# Side-chain replacements in a nanobody designed against a YdhG-like protein

The target was a YdhG-like domain-containing protein from Lactobacillaceae.

Target sequence: MEEMPMAEHLDADLAVLTPYLEKLGATPHRAQLITLLNWVHTTFPQLKARVAWNQPMFTDHDTFIIGFSTAKDHLNIALESHTLDSYRNAITAAGDKTTKMLWQVAFDAPINHKLLAEIIQYNMTTKQTMTTFWRP

Starting nanobody (VHH), numbered sequentially along the chain: QWQLVESGGGLVQAGGSLRLSCTASGFLSQKYTSGWYRQTAGNEREWVAFISPSGVTVYADSVKGRFTISRDNAKNTVYLQMNSLKPEDTAVYYCAALRISGGQAKTYWGQGTPVTVSS

Folding the sequences together gives this model.
């Protein structure tokens, strides 16, 4: 996968995320998040965006797939512990840090889009028949 | 042109084993999440097992401990070893590869190989 250029404009299909993004203020970190949100939407257009638990997230048939937030010096990629446990070694081998439920990418580090796509596909596949927002 | 060709299906008694093979052409299967779905009459295809480019494997609850997915990169082939087969495993098994290209995710399918597990 090729590296996405920085985008300063939110895709119109993601307008539901605008109130959250406006609260962040016009910063380089917001621009980096917008670029990533646009990439997820473009790559997986079947996912639906919403704001929940004070963060942007993408869902598939009303199940949680992936969420995003920012901290002072890094981007947080929110995942259920099941999925993060499965991918923790791959994430750390790519040079990023993890917590129990977060994949953390420093703002000056590249996003591993190949790994991000694998993880989104993992959740879309393994949650295909789930009817609850979170894994049981 | 992407093609996936399954082999190894057939009739087996309950408790038996089969190994399915899926050979890819037109792409390197190690670069894409690949694996298996199955389908019974009147139902949607359901996922069975996948292996990712990073080597992460995942199994449906109904097959954990009985089925093993693996990959031979030199042969461009993904395998599904099916042990302790049950009549409930009777289905058409489809090889699948998950491509992301041009900002779109798409599943590519083989033609399917029937598996029948007799009681």
């Amino acid at each position: 996968m090729e590296e996405m250029p920085m985008a300063e404009h939110l895709d119109a299909d993601l307008a539901v995320l605008t109130p959250y993004l406006e609260k962040l203020g016009a910063t380089p970190h917001r621009a980096q998040l917008i670029t990533l949100l646009n990439w997820v939407h473009t790559t997986f257009p079947q996912l639906k965006a919403r704001v929940a638990w004070n963060q942007p997230m993408f869902t598939d048939h009303d199940t949680f797939i992936i969420g995003f937030s920012t901290a002072k010096d890094h981007l947080n990629i929110a995942l259920e512990s099941h999925t993060l446990d499965s991918y923790r070694n791959a994430i750390t081998a790519a040079g990023d840090k993890t917590t129990k439920m977060l994949w953390q990418v420093a703002f000056d580090a590249p996003i591993n889009h190949k790994l991000l796509a694998e993880i989104i596909q993992y959740n879309m596949t393994t949650k295909q028949t789930m009817t609850t927002f979170w894994r049981p | 042109q992407w093609q996936l060709v399954e082999s190894g299906g057939g009739l087996v008694q309950a408790g038996g084993s089969l190994r399915l093979s899926c050979t890819a052409s037109g792409f390197l299967s190690q670069k894409y999440t690949s694996g298996w779905y199955r389908q019974t009459a009147g139902n949607e295809r359901e996922w069975v097992a996948f292996i990712s480019p990073s080597g992460v494997t995942v199994y449906a609850d109904s097959v954990k401990g009985r089925f093993t997915i693996s990959r031979d990169n030199a042969k461009n082939t993904v395998y599904l070893q099916m042990n302790s087969l049950k009549p409930e495993d009777t289905a058409v098994y489809y090889c699948a590869a998950l491509r992301i290209s041009g900002g779109q995710a798409k599943t590519y399918w083989g033609q399917g190989t029937p598996v029948t597990v007799s009681s």

All structures and binding changes described here were computed predictions, not experimental observations.

## Trial 1: S52T and G103N

Making S52T in CDR2 and G103N in CDR3 of the starting nanobody was predicted to improve binding. T52 kept serine's hydrogen bond to target E118 and also packed against that residue, plausibly because threonine adds a methyl group while retaining the hydroxyl. N103 gave up glycine's backbone hydrogen bond with target T43 and rested against target T42, while binder I100 also lost contact with T43. Neither replacement could be credited alone, and both entered the running best.

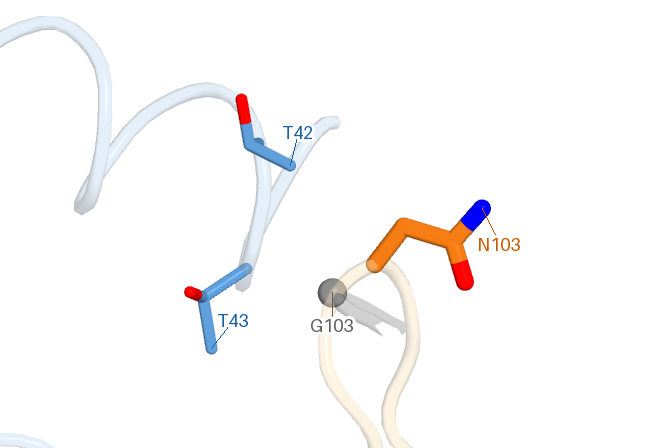
G103N beside target T42 and T43, with the old side chain gray, the new one orange and target residues blue. Each close-up shows one of several predicted models, with close polar atoms joined by dashes; the text follows the consensus of the predictions, so the two can differ.

## Trial 2: P53A and V58K

With P53A and V58K in CDR2, the modelled interface deteriorated sharply, and the running best stood. P53 had lain against target E118, and V58 against target Y122 and T126. The variant could not be placed reliably, so any explanation was an inference: removing proline may have loosened the loop, or a long, charged lysine may have suited valine's packing site poorly.

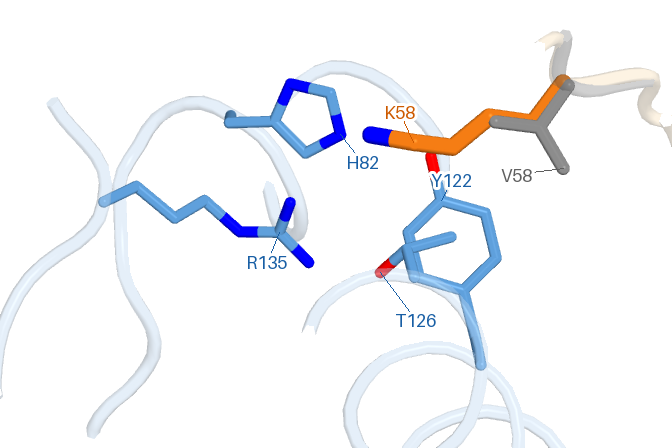
V58K laid onto the earlier design's pose, near target H82, Y122, T126 and R135.

## Trial 3: L98F and G102E

The CDR3 replacements L98F and G102E were predicted to impair binding severely and were discarded. L98 had contacted target Q121, whereas G102 had no lasting partner. No dependable binding arrangement emerged. Phenylalanine might have been too bulky beside Q121, or the loop might have needed glycine's flexibility.

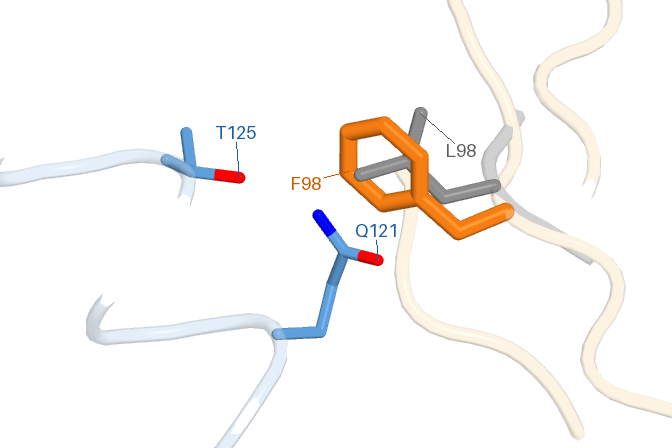
L98F with target Q121 and T125.

## Trial 4: T57I, I100F and S101T

Combining T57I in CDR2 with I100F and S101T in CDR3 was predicted to boost binding greatly. I100 had touched target F44, A117 and Q121. F100 retained A117 and otherwise lay against W39, T43, H113 and K114, all in target helices, while the backbone of binder G102 gained a hydrogen bond to W39.

Positions 57 and 101 had no consistent target partner before or after. The broad aromatic ring was therefore the likeliest contributor, although the other replacements could have shaped the loops. All three were carried forward.

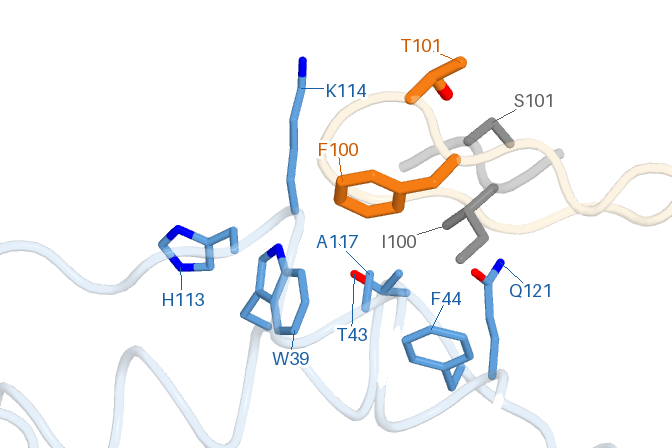
I100F and S101T with target W39, T43, F44, H113, K114, A117 and Q121.

## Trial 5: T52W, S54L and A105L

T52W and S54L in CDR2, together with A105L in CDR3, were predicted to be very harmful. Both T52 and S54 had hydrogen-bonded to target E118, and A105 had sat against target F44. The variant's position on the target was uncertain. It removed hydroxyls well suited to a carboxylate and added bulk at every changed site, so lost hydrogen bonds and crowding were both plausible causes. None was kept.

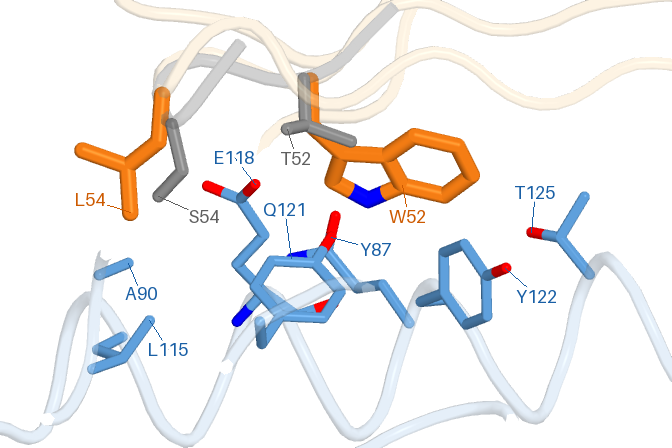
T52W and S54L amid target residues including Y87, L115, E118 and Y122.

## Trial 6: T33W, G55N and G102E

After T33W in CDR1, G55N in CDR2 and G102E in CDR3, the modelled interface improved, giving a new running best. T33 had only grazed target E118 and Q121, but tryptophan's large ring covered Q121, Y122 and T125 along a helix face. E102 preserved the backbone hydrogen bond to target W39 and added packing and a hydrogen bond with target H113, a suitable donor for a carboxylate. Position 55 still had no regular partner.

Elsewhere, binder T52 gained a hydrogen bond to target Y87, which binder S54 now touched too. Binder V58 lost target T126, and F100 left target W39 and T43, ending up against A117, E118 and Q121. The benefit could not be assigned to one replacement. Still, G102E's presence here suggested that L98F had been the problem in trial 3, although the surrounding loop had since changed.

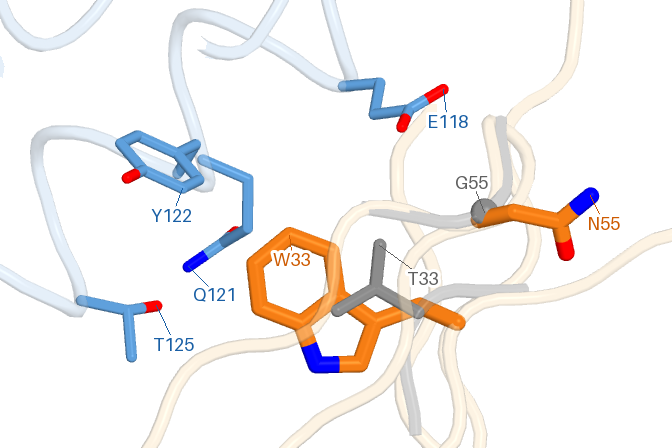
T33W and G55N with target E118, Q121, Y122 and T125.

## Trial 7: P53A and T107E

Pairing P53A in CDR2 with T107E in CDR3 was predicted to diminish binding. A53 exchanged proline's packing against target E118 for a backbone hydrogen bond to it, and neither residue at 107 engaged the target consistently. Binder W33 gained contact with E118, but binder A105 lost target F44. The new bond may not have compensated for lost packing and loop rigidity. The running best was unchanged.

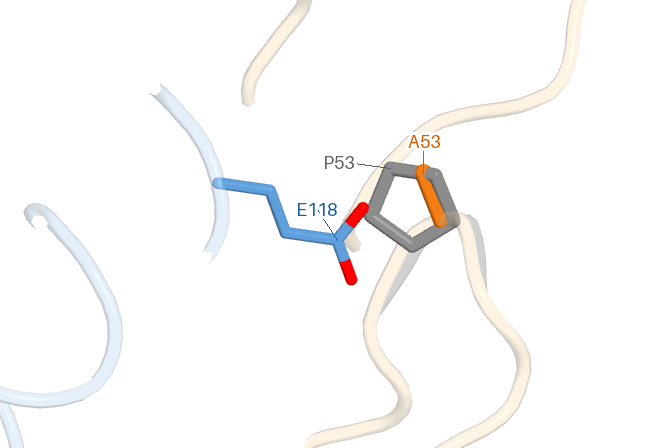
P53A beside target E118.

## Trial 8: F50H and V56L

The CDR2 pair F50H and V56L was predicted to impair binding greatly and was dropped. F50 had spanned target Y122, T125 and T126, whereas the smaller, more polar histidine reached only T125. L56 kept valine's contacts with target S86 and Y87, yet the nanobody shifted, and its T52 and S54 both lost Y87. Reduced packing at 50 was a reasonable explanation, though the longer leucine could also have displaced the loop.

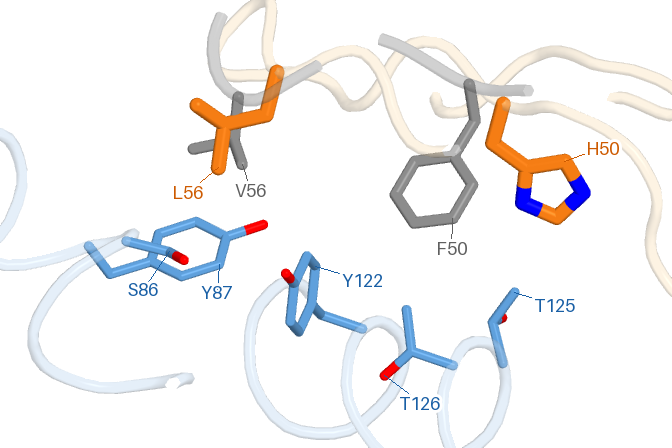
V56L and F50H with target S86, Y87, Y122, T125 and T126.

## Trial 9: V58H, T101E and E102R

When V58H in CDR2 was combined with T101E and E102R in CDR3, the modelled interface deteriorated markedly. H58 kept valine's contact with target Y122, added a hydrogen bond to it and reached target T126. However, E101 lost threonine's faint contact with target K114, R102 held neither of glutamate's target partners, W39 and H113, and binder T52 lost its bond to target Y87. The charge reversal at 102 may have outweighed any gain at 58. All three were set aside.

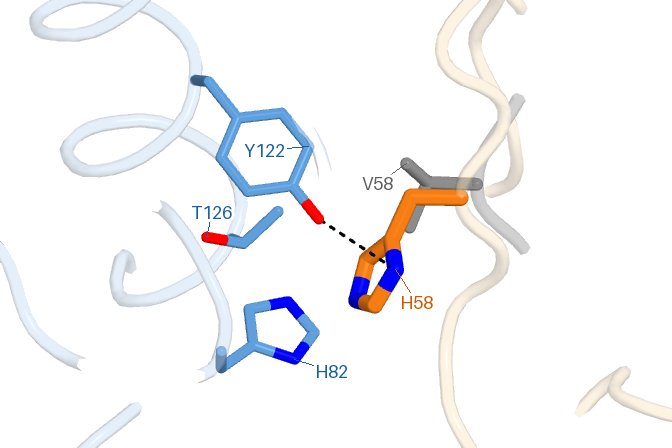
V58H with target H82, Y122 and T126.

## Trial 10: W33T, P53N and F100W

W33T, P53N and F100W, one in each CDR, were together predicted to be strongly harmful, leaving the running best in place. W33 had covered target Q121, Y122 and T125, P53 had met E118, and F100 had lain against A117, E118 and Q121. No trustworthy complex was obtained. Shrinking one aromatic side chain, enlarging another and removing proline probably disrupted the fit along this helix.

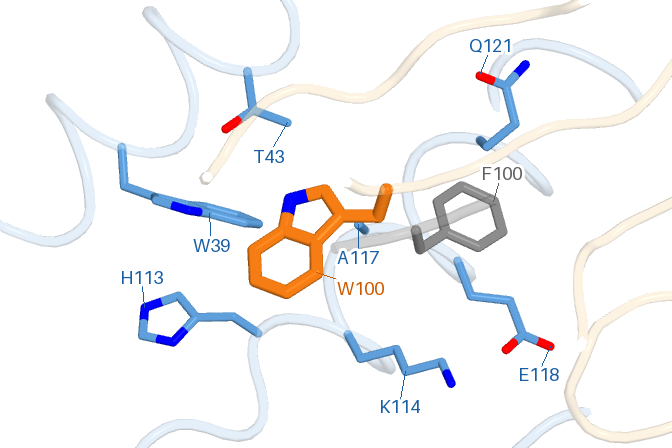
F100W amid target residues including W39, H113, A117, E118 and Q121.

## Trial 11: S54H and L98I

S54H in CDR2 and L98I in CDR3 were predicted to be harmless, leaving binding about level. S54 had touched target Y87 and bonded to target E118 through both backbone and side chain. H54 retained a side-chain bond and packed against target A90, L115 and E118. I98 met target Q121 as leucine had.

Binder W47 gained a backbone hydrogen bond to target Q128, while binder T52 lost its bond to Y87. Gains and losses apparently cancelled, and the pair was not adopted.

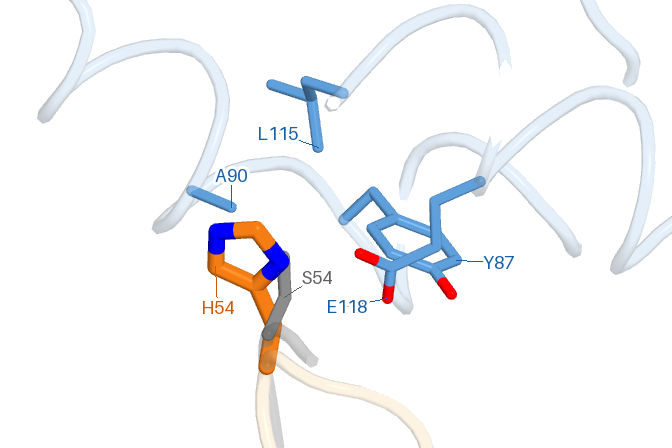
S54H with target Y87, A90, L115 and E118.

## Trial 12: P53N, S54A and T101A

Introducing P53N and S54A in CDR2 with T101A in CDR3 was predicted to diminish binding steeply. P53 and S54 had both engaged target E118, while T101 had merely brushed target K114. The variant had no reliable placement and was discarded. Alanine could not supply serine's side-chain hydrogen bond, and losing the adjacent proline may have compounded that.

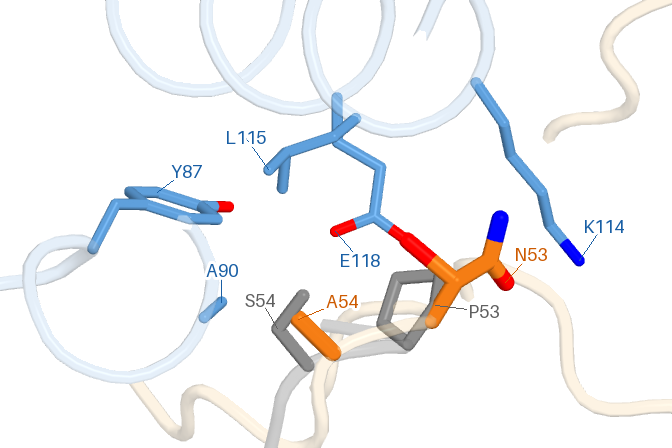
S54A and P53N with target Y87, A90, K114, L115 and E118.

## Trial 13: S54D and A105G

With S54D in CDR2 and A105G in CDR3, the modelled interface deteriorated severely, so neither was retained. The new contacts were too uncertain to read. Aspartate would have put a negative charge where serine had bonded to target E118, making repulsion a likely factor. Glycine also removed the methyl group that had rested against target F44.

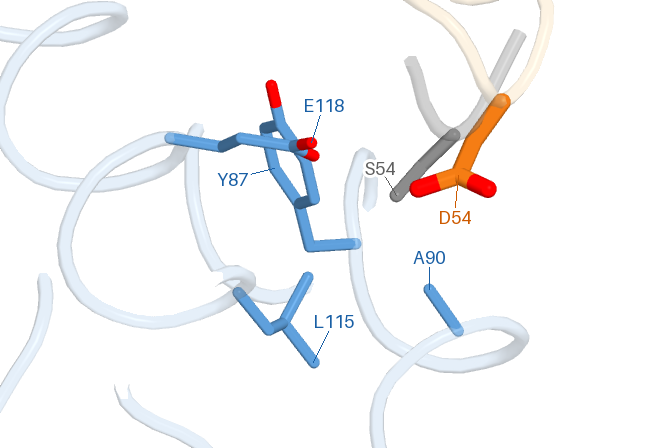
S54D with target Y87, A90, L115 and E118.

## Trial 14: P53A and N103G

P53A in CDR2 with the CDR3 reversion N103G was predicted to impair binding, and the running best stayed. A53 again traded packing for a backbone hydrogen bond to target E118. N103 had only skimmed target W39 and T43, and glycine skimmed these and T42 without recovering its original backbone bond. Binder F100 gained target F44, but binder S54 lost target Y87 and E102 lost its backbone bond to W39. The resemblance to trial 7 cast suspicion on P53A without isolating it.

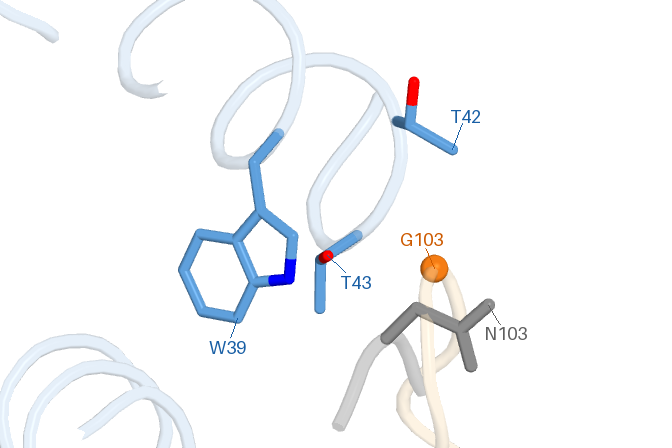
N103G with target W39, T42 and T43.

## Trial 15: K31E, P53A and T101I

The combination of K31E in CDR1, P53A in CDR2 and T101I in CDR3 was predicted to be highly harmful. E31 formed a salt bridge with target K114, where binder K31 had lacked a stable partner. Meanwhile, A53 scarcely reached target E118, and I101 lost threonine's slight contact with K114. Binder E102's backbone bond to target W39 and A105's packing against target F44 also disappeared. The new charge pair apparently could not offset these losses, and the variant was dropped.

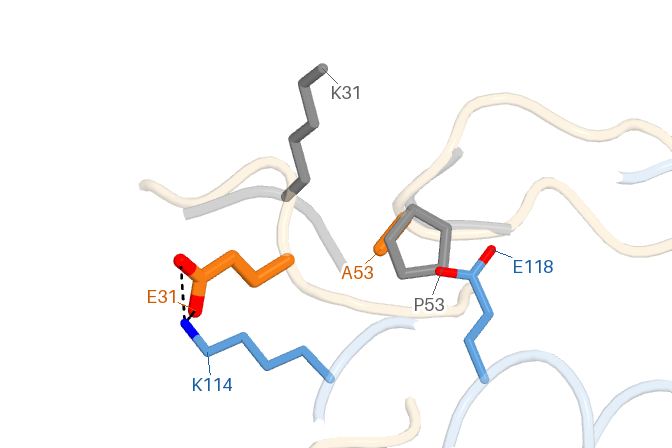
P53A and K31E with target K114 and E118.

## The overall best design and what the predictions favored

The overall best came from trial 6 and was predicted to bind far better than the start. It carried T33W, S52T, G55N, T57I, I100F, S101T, G102E and G103N.

Final sequence: QWQLVESGGGLVQAGGSLRLSCTASGFLSQKYWSGWYRQTAGNEREWVAFITPSNVIVYADSVKGRFTISRDNAKNTVYLQMNSLKPEDTAVYYCAALRFTENQAKTYWGQGTPVTVSS

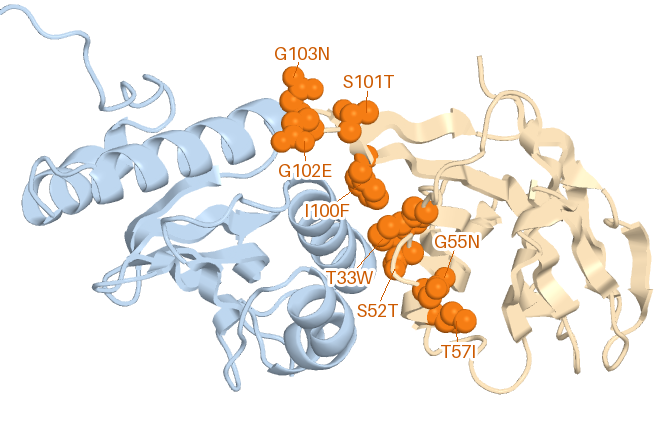
The whole final complex, with the target pale blue, the binder pale orange and side chains that differ from the start as orange spheres.

The predictions favored aromatic coverage of the target's helical stretch from A117 to T126, supplied by binder W33, F50, F100 and framework W47, which also hydrogen-bonded to the backbone of T125. Smaller nonpolar binder residues completed the packing: V56 against target S86 and Y87, V58 against Y122, leucine or isoleucine at 98 against Q121, and A105 against F44.

Around target E118, they favored hydrogen-bond donors on either side of binder P53, with threonine at 52 and serine or histidine at 54. In CDR3, glutamate at 102 suited target H113 while its backbone bonded to W39. The contacts did not explain any benefit from the replacements retained at 55, 57 or 101.

Because replacements always came in groups, the warnings remained inferences. Every variant lacking P53 fared worse. The predictions also disfavored combinations that stripped the donors facing target E118 or put an acid beside it, reversed the charge at binder 102, replaced F50, V58 or A105, or enlarged L98 or F100. An added hydrogen bond or salt bridge was not enough in variants that gave up established contacts around target W39 or F44.